# Nanobody substitutions against 50S ribosomal protein L17

The target is 50S ribosomal protein L17 from Pseudobdellovibrionaceae.

Target sequence: MSSHKKLTKRFSRRNGPKKMLIKGLLVNLINNESIVTTKSKAFEIKRHFDKSITLAKKNDLNSLRILIARLSNKDAAIKLVKDIAPKFQTRNGGYTSVVKMPNRQGDNSPMALIKII

Starting nanobody binder (VHH), numbered sequentially like the target: QVQLVESGGGLVQPGGSLRLSCAASGFTISTSDMGWFRQDPGKEREFVAALLRKPSSTAYADSVKGRFTISRDNAKNTLYLQMNNPKPEDTAVYYCARFEVVYVGGRLGLRFYWGQGTQVTVSS

This is the structural model for those sequences.
């Protein structure tokens, strides 16, 4: 069940369960600073985290409000703005590392660790 | 020196339960990223479960989610894998591991410290 994305992604993103899964994993990354998940989810989370850090670096009320809405989690948004984003003020992009776990060839979803640098 | 010693393997009936233990020495388990992996003969090791050093950060392979539980006892410096409702497909040598992110040749990778392994056999 891979590669369900089409060029018209907006209709596919109406499915709330997948959007909430990625949001939940993103919040877990923010709270724990590393998580283990499937490789495909790790790269998807990496994209969303990079966008969130870019916004969080602005460190203003409007950006915080947007992040609270995106994450559906006030504490995670505050941690991102106040604790995490300041580390990256002089960096543009590359805020996480994704490293593959050992996996069996030709089977299942490979796992990866994603870590905030 | 880092040393990991697995125990608790053996023969188990489908639908039963088994708890694997991993006694760690040479480092503190509560400040390390830990995991369980398994290997069929002639195949690569595969991920089973991870317990990252920050509290509440666990992950499981889809094939074991809801059936296996990773945990640790900090006082005993010991990692556990509770295997409930094992299936014949879970038959493997199980390895405890400590892992860390490292730079190797300018790229990020994982460095593993492996135990010796313990055999789990799920009979019919």
């Amino acid at each position: 069940m891979s590669s369900h994305k089409k060029l018209t992604k907006r209709f596919s993103r109406r499915n709330g369960p997948k959007k909430m899964l990625i949001k939940g994993l993103l919040v877990n990354l923010i709270n724990n600073e590393s998580i283990v998940t499937t490789k495909s989810k790790a790269f998807e989370i990496k994209r969303h985290f990079d966008k969130s850090i870019t916004l969080a670096k602005k460190n203003d009320l409007n950006s915080l409000r947007i992040l609270i809405a995106r994450l559906s989690n006030k504490d995670a948004a505050i941690k991102l703005v106040k604790d995490i984003a300041p580390k990256f003020q002089t960096r543009n992009g590359g805020y996480t590392s994704v490293v593959k776990m050992p996996n069996r060839q030709g089977d299942n979803s490979p796992m990866a660790l994603i870590k905030i640098i | 020196q880092v040393q990991l010693v697995e125990s608790g393997g053996g023969l188990v009936q489908p639908g039963g339960s088994l708890r694997l233990s991993c006694a760690a020495s040479g480092f503190t388990i509560s400040t390390s990223d830990m995991g369980w992996f398994r290997q069929d003969p002639g195949k690569e090791r595969e991920f089973v479960a991870a317990l990252l050093r920050k509290p509440s950060s666990t992950a499981y392979a889809d094939s074991v989610k809801g059936r296996f539980t990773i945990s640790r006892d900090n006082a005993k410096n010991t990692l556990y894998l509770q295997m409930n409702n094992p299936k014949p497909e879970d038959t493997a040598v199980y390895y405890c591991a400590r892992f860390e992110v490292v730079y190797v040749g300018g790229r990020l990778g994982l460095r593993f410290y492996w135990g010796q392994g313990t055999q789990v056999t799920v009979s019919s």

All structures and binding effects here are computed estimates that still await experimental testing.

## CDR3 and CDR2 against the target's strands

The outcome of L110G for engagement of the target is a large predicted loss. In the starting design, which is the first template, the binder's CDR3 residue L110 packs against target V99 and M101. Glycine removes that hydrophobic side chain and loosens the backbone, and the mutant has no reliable modelled pose.

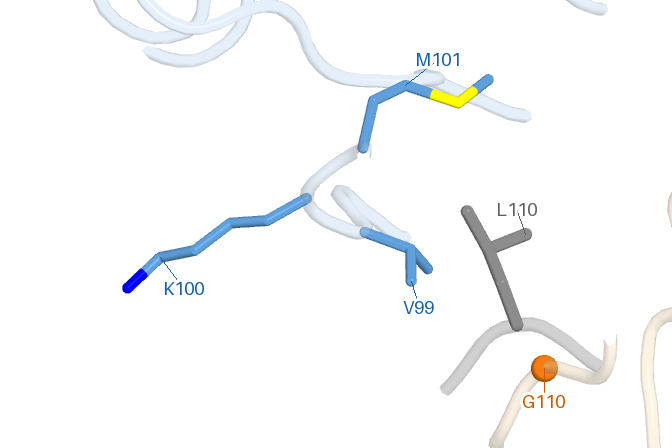
L110G laid onto the template's pose near target V99, K100 and M101, with the old side chain in gray, the new one in orange and target residues in blue. These views use one predicted model apiece and draw its polar contacts as dashes; the text goes by what most predictions agree on, which may be fewer bonds.

The predicted verdict on L110W is greatly reduced binding. Tryptophan offers target V99 and M101 more hydrophobic surface than leucine does, yet no dependable complex emerges. Taken with the glycine result, this suggests that the site needs a particular size and shape, which a broad, rigid indole does not supply.

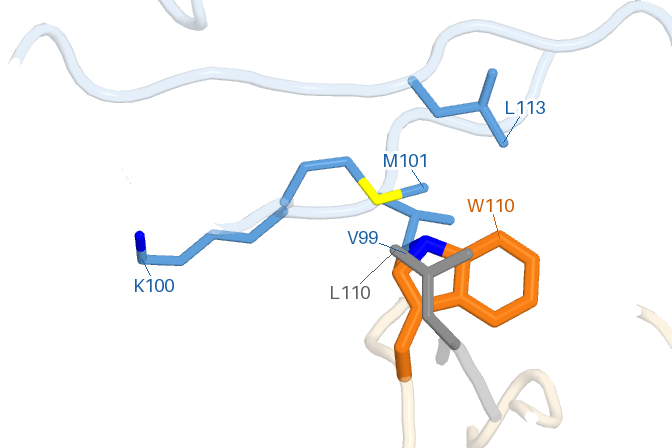
L110W with target V99, K100, M101 and L113.

For the L52I/S56F mutant, the predicted strength of binding shrinks sharply. In the template's CDR2, L52 lies across target S34, I35 and V36, while S56 only grazes target N32. Isoleucine moves the side-chain branch next to the backbone, and phenylalanine puts a large ring beside a polar residue. The mutant's placement is uncertain, and either substitution could be responsible.

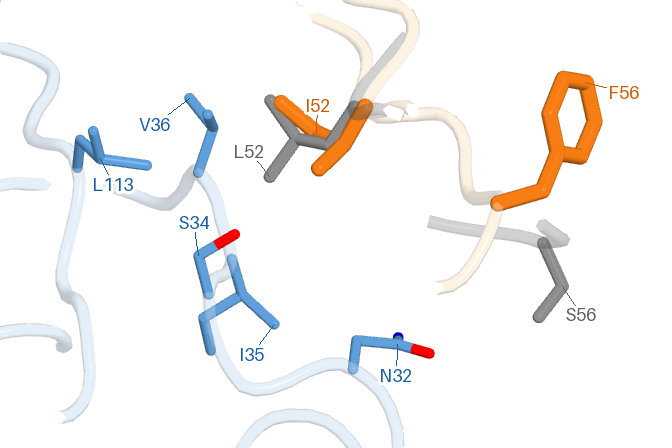
L52I/S56F with target N32, S34, I35, V36 and L113.

The outcome of S56A/F99Y is a large predicted loss of engagement. The binder's F99, in CDR3, normally rests on target M101 and L113, and the mutant yields no trustworthy pose. Burying a tyrosine hydroxyl against those nonpolar side chains could be costly, although the hydroxyl removed from binder position 56, near target N32, may also matter.

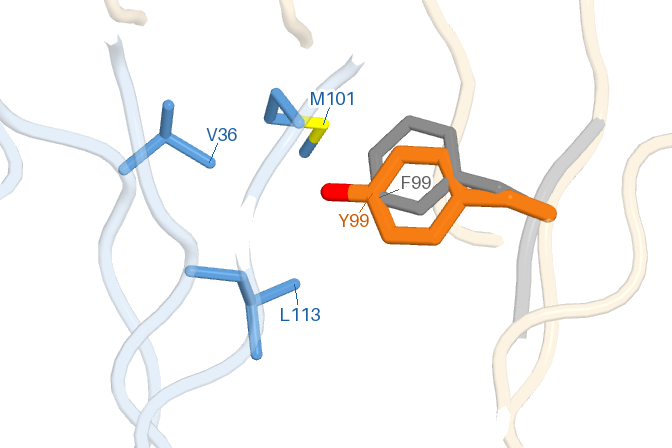
F99Y laid onto the template's pose, with target V36, M101 and L113.

The computed verdict on F99M is much weaker binding. This substitution tests binder position 99 alone, and again the nanobody cannot be placed with confidence. Methionine is hydrophobic but flexible and narrow, so target M101 and L113 appear to favor the flat, preformed surface of a phenyl ring. The starting design remains the template.

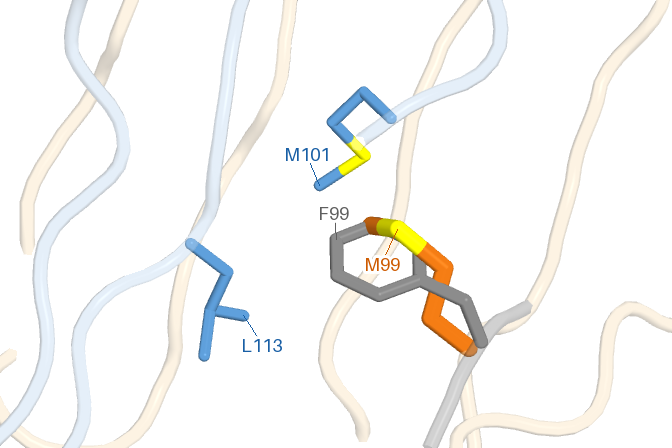
F99M laid onto the template's pose, with target M101 and L113.

## CDR positions near target S97, V99 and residues 32 to 36

For the Y103V/L108P mutant, the predicted strength of binding grows. Both positions are in CDR3, and binder residue 103 makes no persistent target contact as either tyrosine or valine. The binder's L108 packs only against target S97, whereas P108 reaches both S97 and V99. Proline may fit this strand more closely while restraining the loop, but an indirect contribution from Y103V cannot be excluded. Both substitutions enter the template.

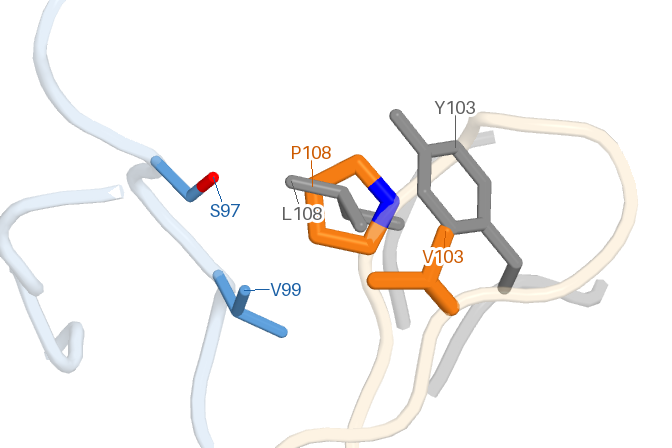
Y103V/L108P with target S97 and V99.

The outcome of L52W/F112Y for engagement of the target is a steep predicted decline. The template sets binder L52 against target S34, I35 and V36, and binder F112, in CDR3, against target P102. Tryptophan may crowd the first site, and tyrosine adds a polar group at the second. With no reliable pose for the mutant, the two effects cannot be separated, and neither substitution is kept.

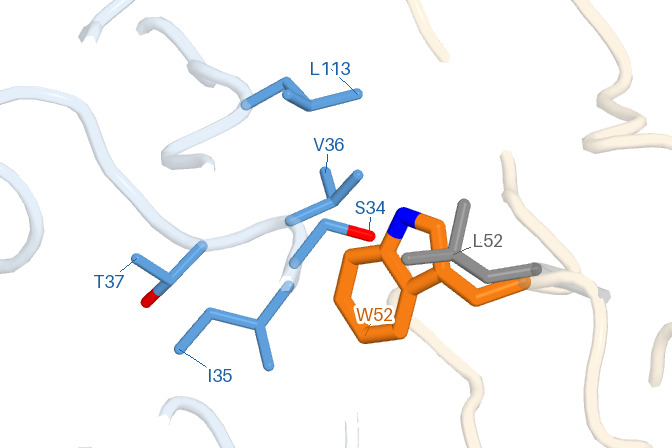
L52W laid onto the template's pose, with target S34, I35, V36, T37 and L113.

The predicted verdict on P55G is improved binding. The binder's P55, in CDR2, has no lasting contact with the target, while G55 lightly brushes target N32. So faint a contact seems an incomplete explanation. Glycine permits backbone angles that proline forbids, which may let the loop settle more comfortably beside the target. P55G is carried forward.

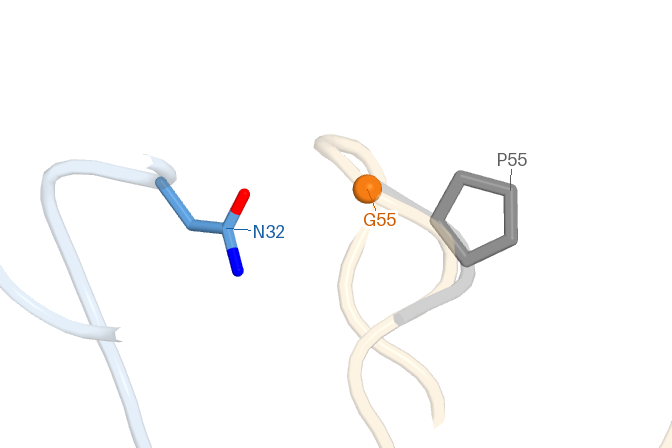
P55G near target N32, with the earlier binder laid onto the mutant's pose.

For the R53W/G109Y mutant, the computed strength of binding grows. Binder position 53, in CDR2, has no consistent target contact before or after, and position 109, in CDR3, only skims target V99 in both designs. Direct packing therefore does not explain the gain.

Elsewhere, the binder's K54 no longer sits close to the like-charged target K79. Relief of that repulsion, together with removal of an arginine facing a target rich in basic residues, may help. Neither substitution can be credited alone, and both join the template.

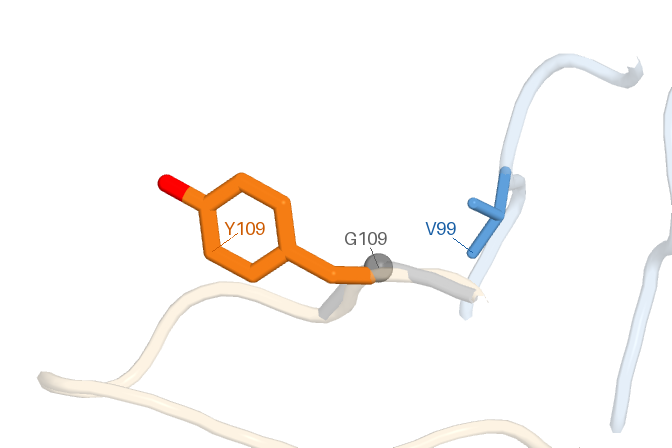
G109Y with target V99.

The outcome of A50F/L110V is a large predicted loss of engagement. The binder's A50, in CDR2, packs against target V36 with just a methyl group, so a phenyl ring may not fit there. Valine at binder position 110 is shorter than leucine and may fall short of target V99 and M101. That would agree with the earlier sensitivity of this position, but the mutant gives no dependable structure in which to check either idea.

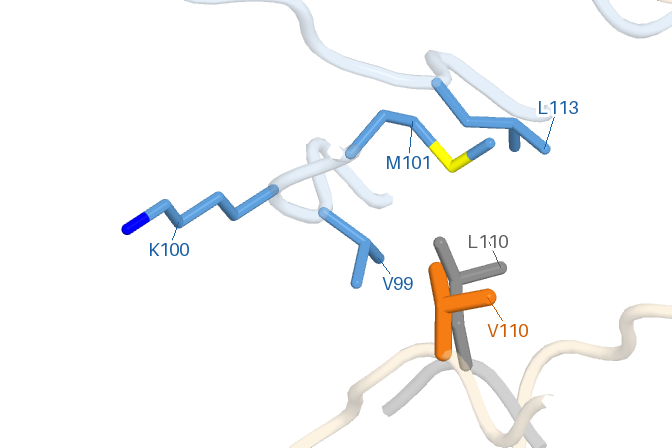
L110V with target V99, K100, M101 and L113.

The modelled verdict on L52W/A59V is greatly reduced binding. Both CDR2 residues touch target V36 in the template, and L52 also covers target S34 and I35. Enlarging them together plausibly overfills this region, and the mutant settles into no convincing pose. L52W has now accompanied a large loss with two different partners, which casts suspicion on it without isolating it.

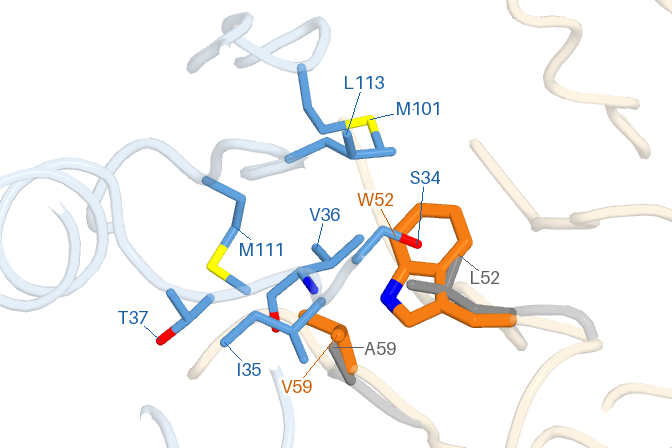
L52W/A59V laid onto the template's pose, with target S34, I35, V36, T37, M101, M111 and L113.

## CDR1 and the CDR2 turn

For the S32A mutant, the predicted strength of binding persists at about the template's level. The binder's residue 32 lies in CDR1 and makes no regular contact with the target as serine or alanine. Its hydroxyl appears dispensable, but removing it brings no clear benefit, so the template keeps serine.

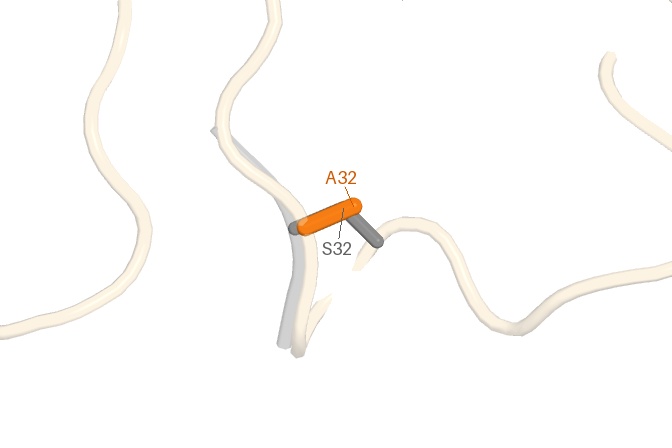
S32A, with no target residue close enough to be drawn.

The outcome of K54Y for engagement of the target is a predicted loss. In the current template, the binder's K54 forms a salt bridge with target E33. Tyrosine instead packs against target N32 and E33, exchanging a charge pair for contact between a ring and polar side chains. The acidic E33 seems better served by a positive partner, and lysine stays.

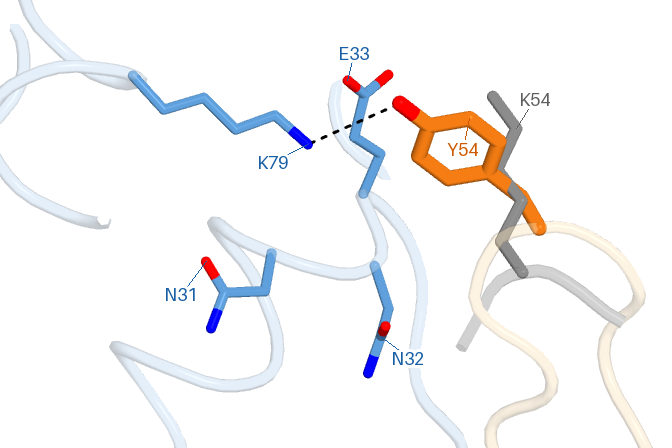
K54Y with target N31, N32, E33 and K79.

The predicted verdict on G55V is reduced binding. Valine at this binder position packs against target N32, which glycine only brushes, so closer contact is evidently not enough. Both proline and valine restrict the backbone, and both fare worse than glycine. This supports the inference that the turn benefits from conformational freedom, and G55 is retained.

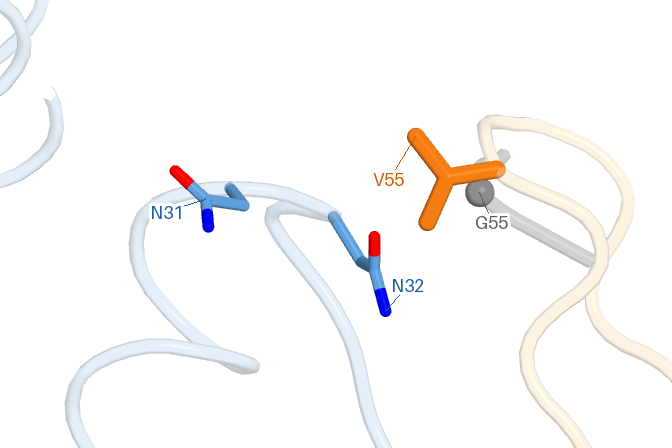
G55V with target N31 and N32.

## The hydrophobic patch from target V36 to P102

For the L52F/F99W mutant, the predicted strength of binding falls steeply. The substitutions enlarge binder L52, which covers target S34 to V36, and binder F99, which covers target M101 and L113. No reliable complex results. Both sites may already be well filled, although the pair does not show which tolerates extra bulk less.

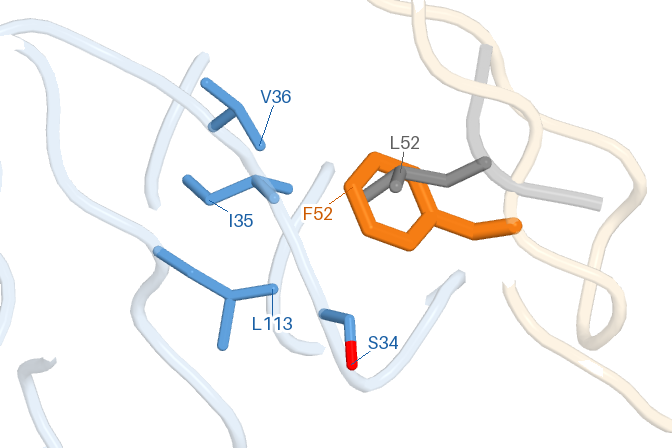
L52F with target S34, I35, V36 and L113.

The outcome of A59P/Y109T is a predicted loss of engagement. The substituted binder residues keep their partners: P59 still packs against target V36, and T109 still grazes target V99. Elsewhere, binder V101 gains contact with target V99, while binder L52 loses contact with target S34. Proline lacks a backbone NH and may distort the strand leaving CDR2, but removal of the tyrosine ring could also account for the decline. The template is unchanged.

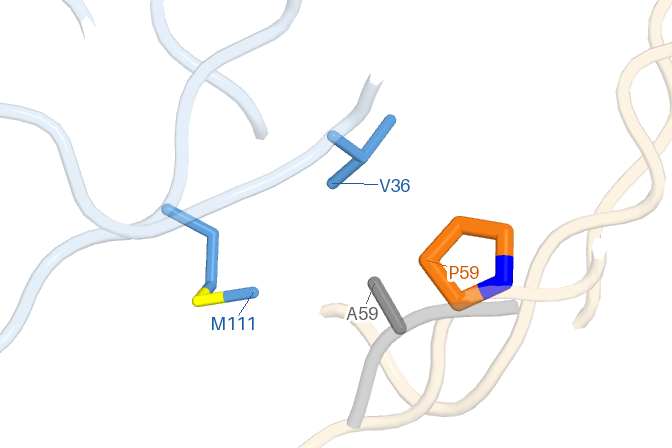
A59P with target V36 and M111.

The computed verdict on F99W/F112H is much weaker binding. The binder's W99 keeps contact with target M101 but loses the contact that phenylalanine makes with target L113, so the larger ring covers less of the patch. Binder H112 still packs against target P102, though with a smaller, more polar ring. Both substitutions may degrade the hydrophobic fit, and their shares are unresolved.

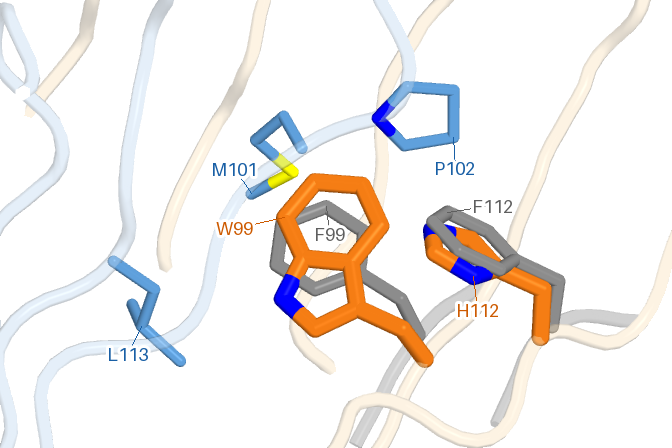
F99W/F112H with target M101, P102 and L113.

For the F112G mutant, the predicted strength of binding shrinks. Glycine gives up the binder's contact with target P102, and new packing between binder V101 and target V99 does not compensate. Aromatic rings often pack well against proline, so the phenyl ring probably provides a useful contact. The loss is nonetheless milder than that from L110G or F99M on the earlier template.

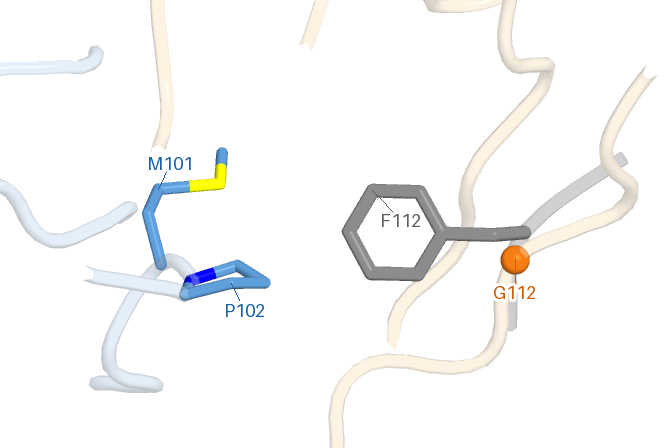
F112G with target M101 and P102.

## The complete interface

The best design carries R53W/P55G/Y103V/L108P/G109Y. It is predicted to bind far better than the starting nanobody, and its interface is modelled with confidence.

Final sequence: QVQLVESGGGLVQPGGSLRLSCAASGFTISTSDMGWFRQDPGKEREFVAALLWKGSSTAYADSVKGRFTISRDNAKNTLYLQMNNPKPEDTAVYYCARFEVVVVGGRPYLRFYWGQGTQVTVSS

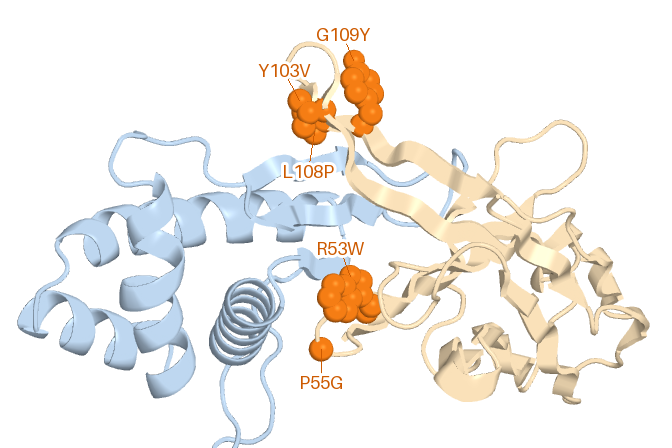
The whole final complex, with the target in pale blue, the binder in pale orange and the side chains that differ from the start as orange spheres.

The predictions favor a close hydrophobic fit over target V36, V99, M101, P102 and L113. In the binder's CDR3, they favor leucine at 110 against target V99 and M101, phenylalanine at 99 against target M101 and L113, and phenylalanine at 112 against target P102. In CDR2, they favor keeping L52 across target S34 to V36 and the small A50 and A59 against target V36, although these three are only ever varied alongside another substitution.

The binder's framework, which no mutant alters, completes the modelled interface. Its F37 packs against target M101 and P102, while its F47 packs against target V36, M101 and M111 and forms a backbone hydrogen bond with target P102. Binder D40 and E46 both form salt bridges with target R104, and in CDR3, binder V101 rests against target K115.

The predicted gains come from around this core. They favor a flexible glycine at binder position 55, proline at 108 against target S97 and V99 together with V103, and the W53/Y109 pair, while binder K54 is worth keeping opposite target E33. The predictions argue against enlarging, trimming or adding polarity to the binder's core side chains, stiffening its CDR2 turn, or trading the salt bridge to target E33 for extra packing.